# Mutating a nanobody against a FeoA-like protein

Our target was a bacterial ferrous iron transporter FeoA-like domain-containing protein.

Target sequence: MNLDEAKKGQLIKVTRIKDDLTRMQAIRLGIAEGSVVTCREIVPAGPVVVARNKQEIAIGRSLARTISVEPY

Starting nanobody, numbered sequentially along the chain: QVQLQESGGGLVQAGGSLRLSCTTSGRTSSISDVSWFRQAPGEEREFVGAIRWSGGTTYYADSVKGRFTISRDNAKNTFYLQMNSLKTEDTAVYYCAAFARVGSDEYSLKIYWGQGTQVTVSS

Predicted complex (target, then binder):
Amino acid sequence: MNLDEAKKGQLIKVTRIKDDLTRMQAIRLGIAEGSVVTCREIVPAGPVVVARNKQEIAIGRSLARTISVEPY
Amino acid sequence: QVQLQESGGGLVQAGGSLRLSCTTSGRTSSISDVSWFRQAPGEEREFVGAIRWSGGTTYYADSVKGRFTISRDNAKNTFYLQMNSLKTEDTAVYYCAAFARVGSDEYSLKIYWGQGTQVTVSS
């Protein structure tokens, strides 16, 4: 599934980031293929907030749609 | 870069109304979304509602839909949360949050939080 389809409270693993620019920007945020994060907030039609080690990271909806995840 | 200040919280009886304000300052041209969240003691933070900066489309959590309205006053850089028909379950600290672009990057966002304002609904 895509990151924008996750549910609040869900623990998810990033499986694939297809775009090289997207992958580079996600790494700057501490997110890579294999990263495990909690979905903290889903703003309707807006950003997705994930948490890793208590750090919250906001990801725009268009980017979130390009990040593949699975339940962890 | 973006600063938020909430105001308007207080004590109100069930069935009453209250209007919260969120004044934005700093680099406000980078804001894409302003959202309201709330958190009661011992509970997780809950989404309340959002307004898109572009177009002003609003979204609400099911628990507040029909009772709460978000609006914007561009002249004052202020967003409002009008809360009607308040219930004791609405008691929480209310936070506004701004999601802002970093540079020209449209998909990396920073979250800016206000300090929160207490809303207490008594029976």

Every structure, and every verdict on whether binding rose, fell or held, was computed rather than measured.

## Y to H at position 107

Introduced into the binder's CDR3 loop, Y to H at position 107 was a neutral change for predicted binding. Like tyrosine, histidine made a backbone hydrogen bond to the target's G60 and rested against L63. It traded contact with target Q25 for a hydrogen bond to S62, while binder L109 lost its backbone bond to target A58. Perhaps gains and losses cancelled. The starting design remained the running best.

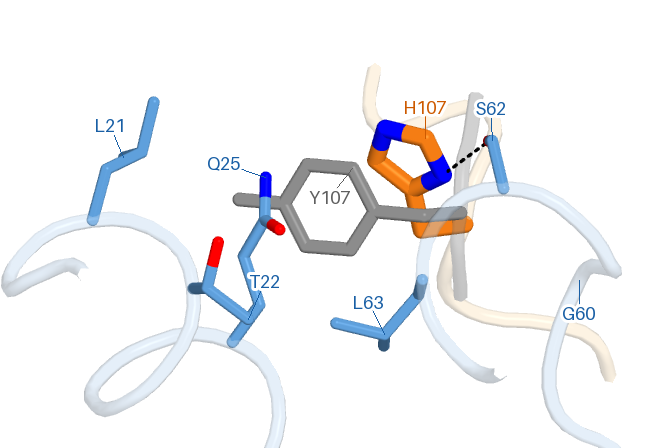
Y (gray) to H (orange) at position 107, with target residues including Q25, G60, S62 and L63 in blue. Dashes in these pictures mark polar contacts in a single prediction; the description keeps to bonds found in a majority of the models.

## R to Y at position 52, Y to V at position 107

With R to Y at position 52 in CDR2 and Y to V at position 107, predicted binding suffered. The new tyrosine kept arginine's hydrogen bond to the target backbone at P44 and added one at G46, and valine retained the contacts of position 107. Elsewhere, binder I111 reached target E56, while binder D33 left target P47. These contacts did not clearly explain the decline, and neither mutation was kept.

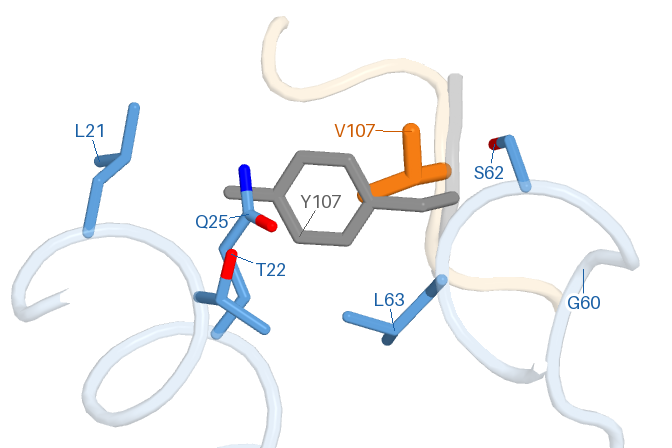
Y to V at position 107, with target Q25, G60 and L63.

## S to L at position 108, I to V at position 111

The mutant with S to L at position 108 and I to V at position 111, both in CDR3, was predicted to bind more strongly than the running best. Serine had only grazed the target, whereas leucine settled against its Q25, L29 and L63. Valine kept isoleucine's contacts with target V49 and A58, and the binder's framework W113 gained a hydrogen bond to target E56, though some packing was lost elsewhere.

Covering the target's leucines with a nonpolar side chain plausibly helped, but the mutations arrived together and shared the credit. Both were carried forward.

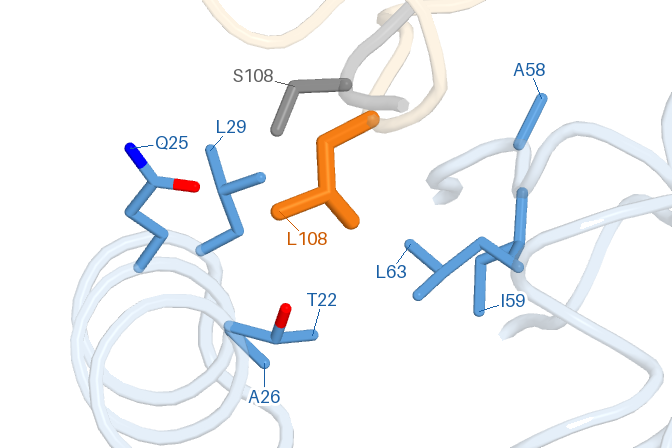
S to L at position 108, with target Q25, L29 and L63.

## Y to H at position 107, alongside L108 and V111

Introduced into this new running best, Y to H at position 107 was an improvement for predicted binding. Histidine preserved the contacts with target G60 and L63 and again hydrogen-bonded to S62, while binder D105 gained a hydrogen bond to target T22.

Why had the same mutation been neutral earlier? By now the tyrosine had already lost touch with target Q25, so replacing it may have cost less, and this time binder L109 kept its backbone bond. H107 was carried forward.

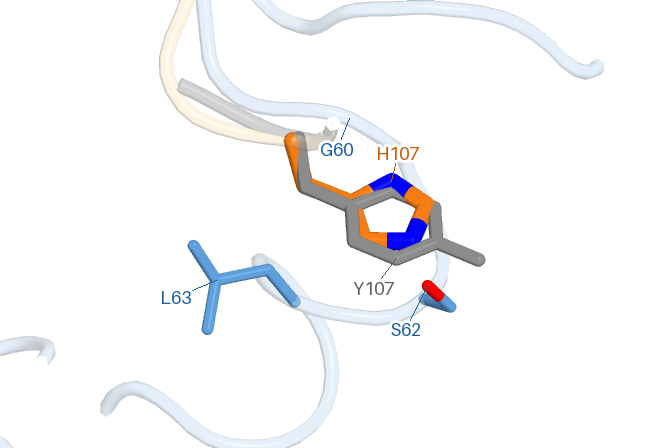
Y to H at position 107, with target G60, S62 and L63.

## V to T at position 102, L to S at position 108

With V to T at position 102 and L to S at position 108, predicted binding suffered badly. Both CDR3 residues had leaned on target L29. Threonine made no lasting contact, and serine held on to L29 but no longer reached target Q25 or L63. Making both side chains polar probably left this hydrophobic patch poorly covered, although the blame could not be divided. The mutant was dropped.

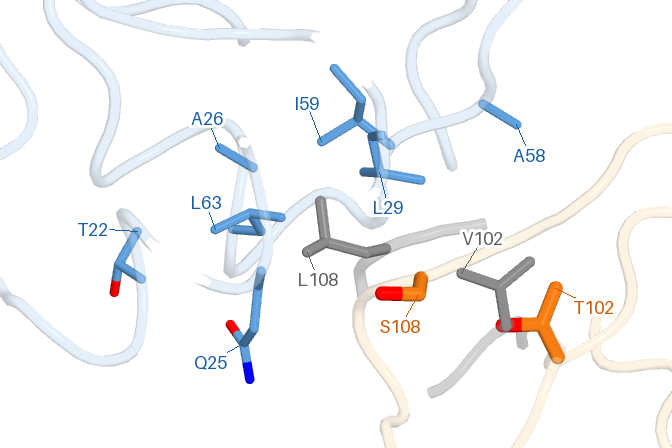
L to S at position 108 and V to T at position 102, with target Q25, L29 and L63.

## V to Y at position 111

The mutant with V to Y at position 111 was predicted to be a far weaker binder than the running best. Valine had touched target V49 and A58; tyrosine kept only V49, and binder W113 lost its hydrogen bond to target E56. The ring was probably too bulky for a spot that had accommodated valine and isoleucine. V111 stayed.

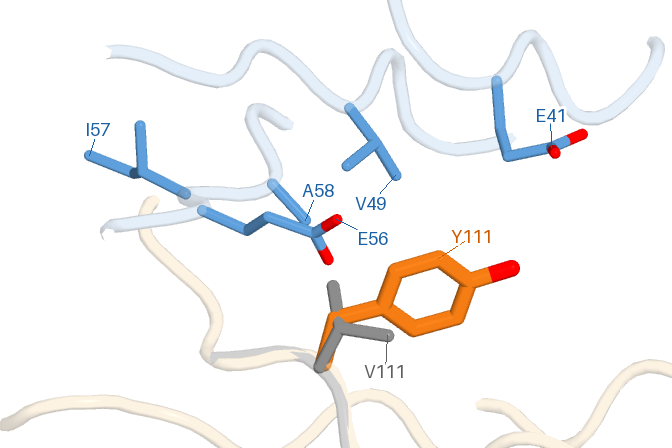
V to Y at position 111, with target V49, E56 and A58.

## D to N at position 105

Introduced into CDR3, D to N at position 105 was an improvement for predicted binding. Aspartate had hydrogen-bonded to target T22, and asparagine bonded to target Q25 instead. The side chains are almost the same size, but asparagine is neutral and can donate as well as accept hydrogen bonds, which may have suited the glutamine's amide. This mutant became the running best.

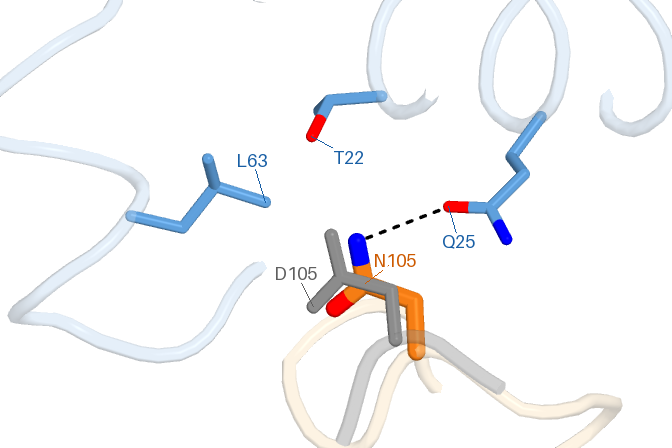
D to N at position 105, with target T22, Q25 and L63.

## F to A at position 99

With F to A at position 99, predicted binding suffered severely. This CDR3 phenylalanine had spread across the target's V43, P47, V49 and A58, a nonpolar surface on its strands. Alanine merely brushed A58, and binder L109 lost contact with target P47. New polar bonds to target E56 apparently could not make up for the missing ring, so F99 stayed.

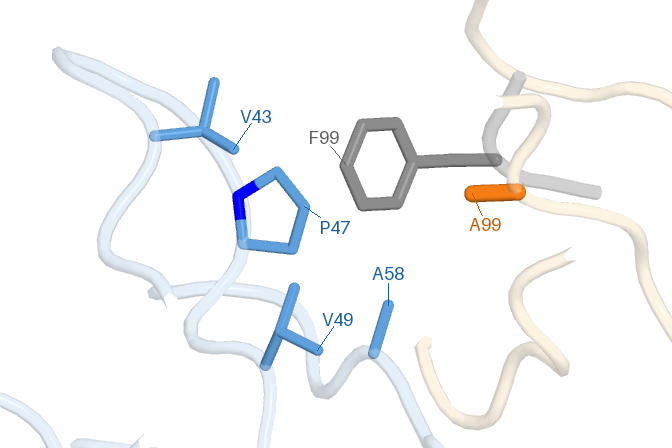
F to A at position 99, with target V43, P47, V49 and A58.

## L to P at position 109

The mutant with L to P at position 109 was a far weaker binder than the running best in the predictions. This CDR3 leucine had done double duty, lying against target P47 and A58 while its backbone hydrogen-bonded to A58. Proline touched target A58 and I59 but lost both P47 and that bond, consistent with its lack of a backbone amide hydrogen. It was not kept.

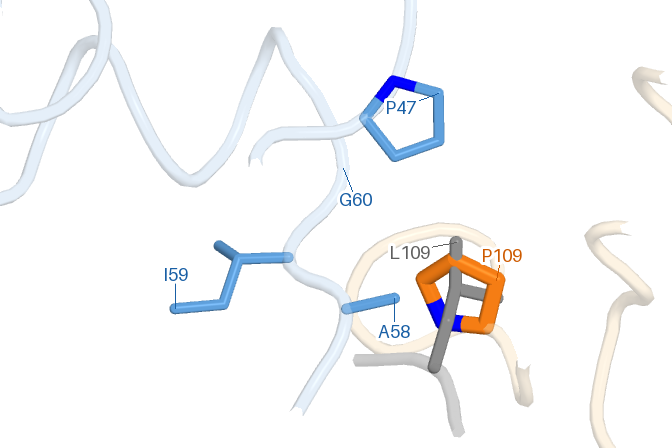
L to P at position 109, with target P47, A58 and I59.

## H to Y at position 107

Introduced into the running best, H to Y at position 107 was a neutral change for predicted binding. Tyrosine kept the backbone bond to target G60 and the contact with L63, and it rested against S62 without hydrogen-bonding to it. So that hydrogen bond looked dispensable with binder N105 present, and histidine's earlier advantage seemed to depend on its neighbours. H107 remained.

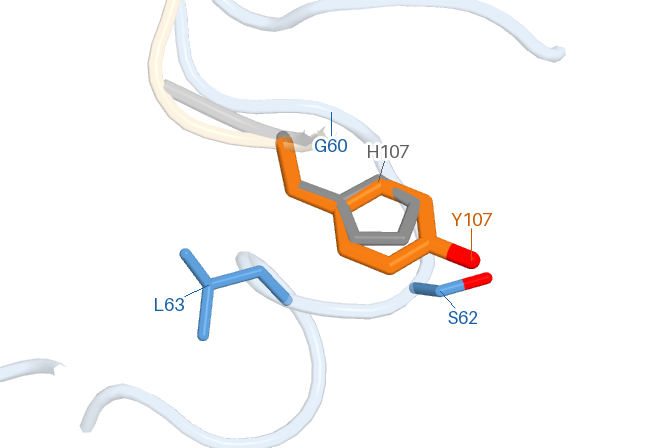
H to Y at position 107, with target G60, S62 and L63.

## S to L at position 104

With S to L at position 104 in CDR3, predicted binding was essentially unaffected. Serine had hydrogen-bonded to target Q25, whereas leucine found no stable partner. The bond may have been worth little because binder N105 also engaged that glutamine. The running best kept S104.

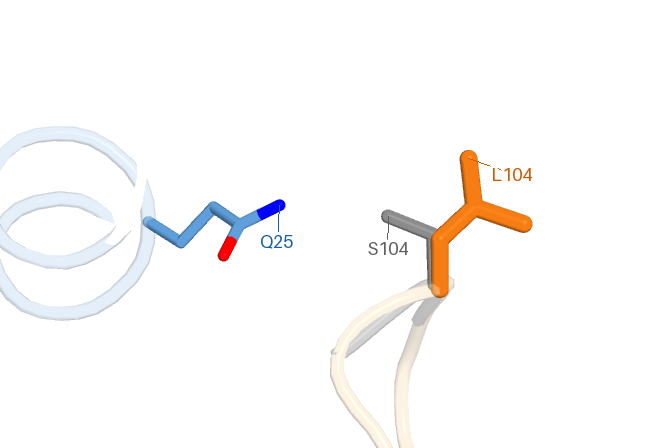
S to L at position 104, with target Q25.

## S to T at position 35, L to F at position 109

The mutant with S to T at position 35 and L to F at position 109 was predicted to bind far more weakly than the running best. In CDR1, threonine gave up only serine's faint contact with target V43. Phenylalanine kept the backbone bond to target A58 but lost P47, and binder S104 and H107 also lost contacts. A ring that fitted poorly was a plausible cause, though it was not tested alone. Both mutations were dropped.

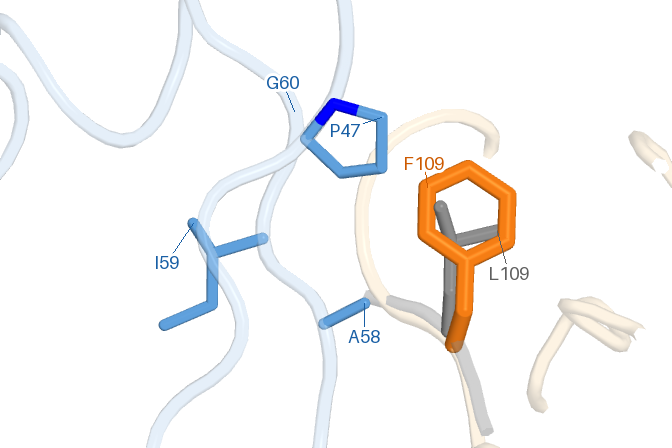
L to F at position 109, with target P47, A58 and G60.

## L to V at position 108, L to W at position 109

Introduced together, L to V at position 108 and L to W at position 109 were a major setback for predicted binding. The shorter valine reached target L29 but not Q25 or L63. Tryptophan kept leucine's contacts and added target G60, yet binder S104 and N105 both lost their hydrogen bonds to target Q25. Either lost reach or added bulk could have unsettled the loop. Both leucines stayed.

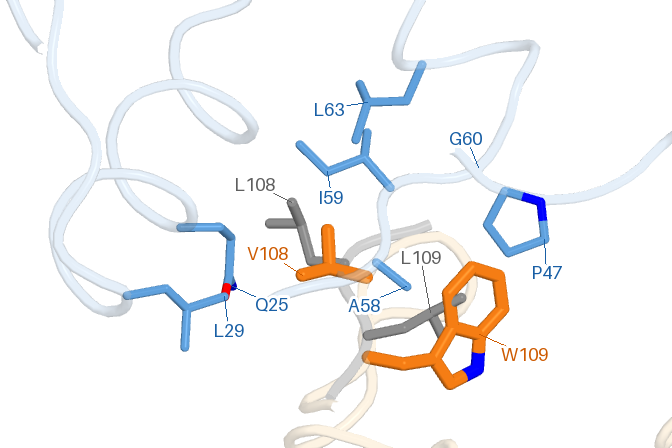
L to W at position 109 and L to V at position 108, with target Q25, L29, P47 and A58.

## V to L at position 102, H to F at position 107

With V to L at position 102 and H to F at position 107, predicted binding suffered. Leucine still touched target L29, and phenylalanine retained target G60 and L63 while touching S62 without a hydrogen bond. Remember that tyrosine had given up the same bond at no evident cost, so the contacts left this decline unexplained. The running best was unchanged.

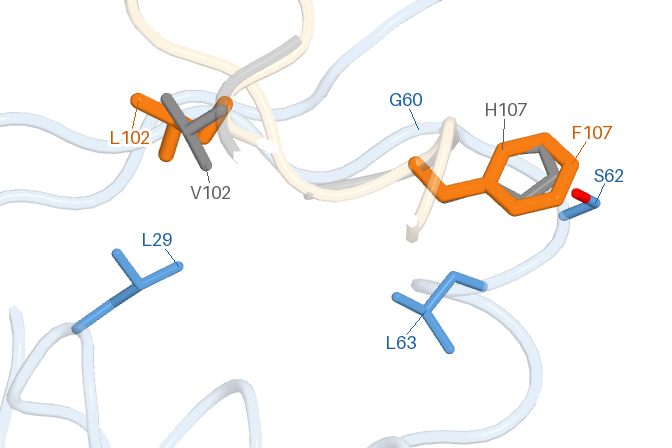
H to F at position 107 and V to L at position 102, with target L29, G60, S62 and L63.

## L to D at position 109

The mutant with L to D at position 109 was predicted to be a far weaker binder than the running best. Aspartate preserved the backbone bond to target A58 but lost leucine's packing against P47 and A58. This single mutation suggested that the backbone bond was not enough, and that a charged group was a poor substitute on this nonpolar surface. It was dropped.

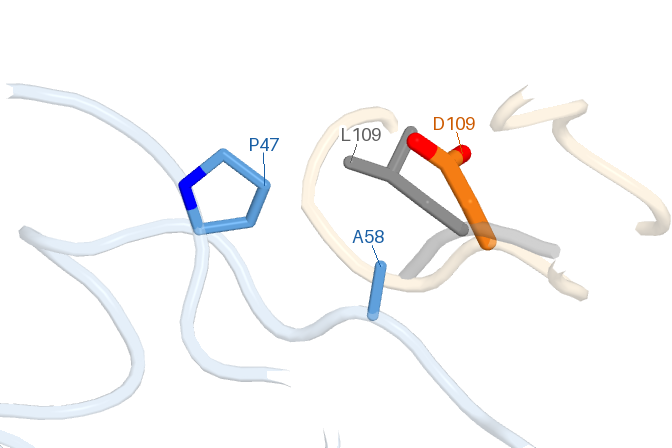
L to D at position 109, with target P47 and A58.

## N to L at position 105

Introduced into the running best, N to L at position 105 was a large setback for predicted binding. Leucine lay against target L21, T22 and Q25, but asparagine's hydrogen bond to Q25 disappeared, as did the one from binder S104. Losing the serine's bond alone had been tolerated, so the glutamine may have needed a polar partner that extra packing could not replace. N105 stayed.

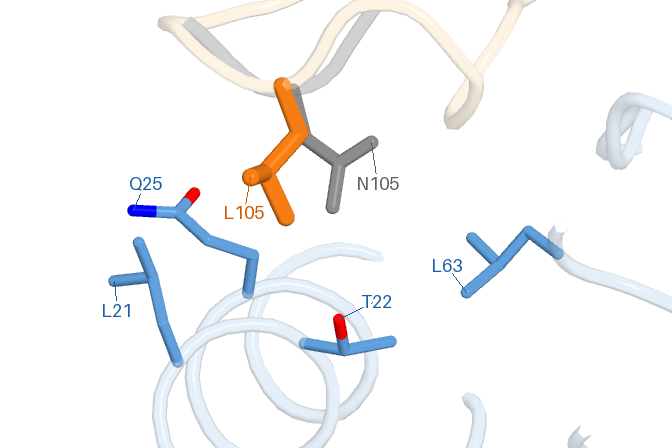
N to L at position 105, with target L21, T22 and Q25.

## N to D at position 105, L to H at position 109

With N to D at position 105 and L to H at position 109, predicted binding suffered heavily. Aspartate only skimmed target Q25, which also lost its hydrogen bond from binder S104. Histidine kept the backbone bond to target A58 but lost P47. Each change resembled one already disfavored, so both may have contributed. Neither was kept.

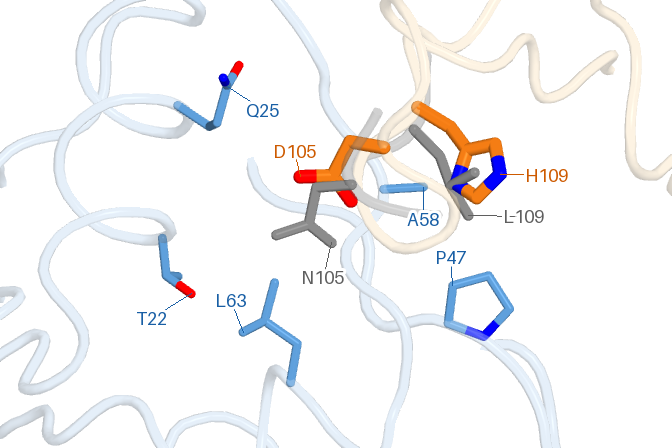
L to H at position 109 and N to D at position 105, with target Q25, P47 and A58.

## What the predictions favored against this target

The overall best design carried D to N at position 105, Y to H at position 107, S to L at position 108 and I to V at position 111. It was predicted to bind far better than the start, with a confidently modelled interface.

Final sequence: QVQLQESGGGLVQAGGSLRLSCTTSGRTSSISDVSWFRQAPGEEREFVGAIRWSGGTTYYADSVKGRFTISRDNAKNTFYLQMNSLKTEDTAVYYCAAFARVGSNEHLLKVYWGQGTQVTVSS

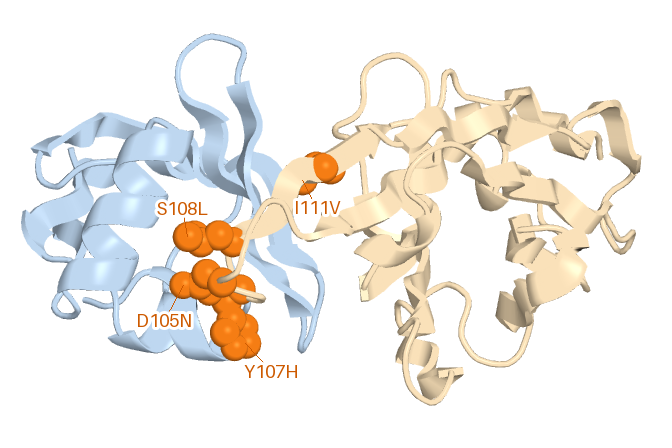
The whole final complex, with the target pale blue, the binder pale orange and the side chains that differ from the start as orange spheres.

The predictions favored a CDR3 that covered the target's nonpolar surfaces with well-fitting side chains. On the strands, that meant the binder's aromatic F99, leucine at 109 and a modest aliphatic residue at 111. On the helices, it meant binder L108 spanning target Q25, L29 and L63, with binder V102 also touching L29. Backbone bonds tied binder positions 107 and 109 to target G60 and A58, while the framework's F37, R45 and W113 gathered around target E41.

Facing target Q25, the predictions preferred a neutral amide at binder position 105. They were more forgiving at 104, and at 107, where histidine and tyrosine ended up comparable. What they disfavored was shrinking 99, placing a large ring at 111 or putting leucine at 105. Every mutant that replaced L109 fared far worse, as did both double mutants that shortened L108, so the predictions favored keeping those leucines.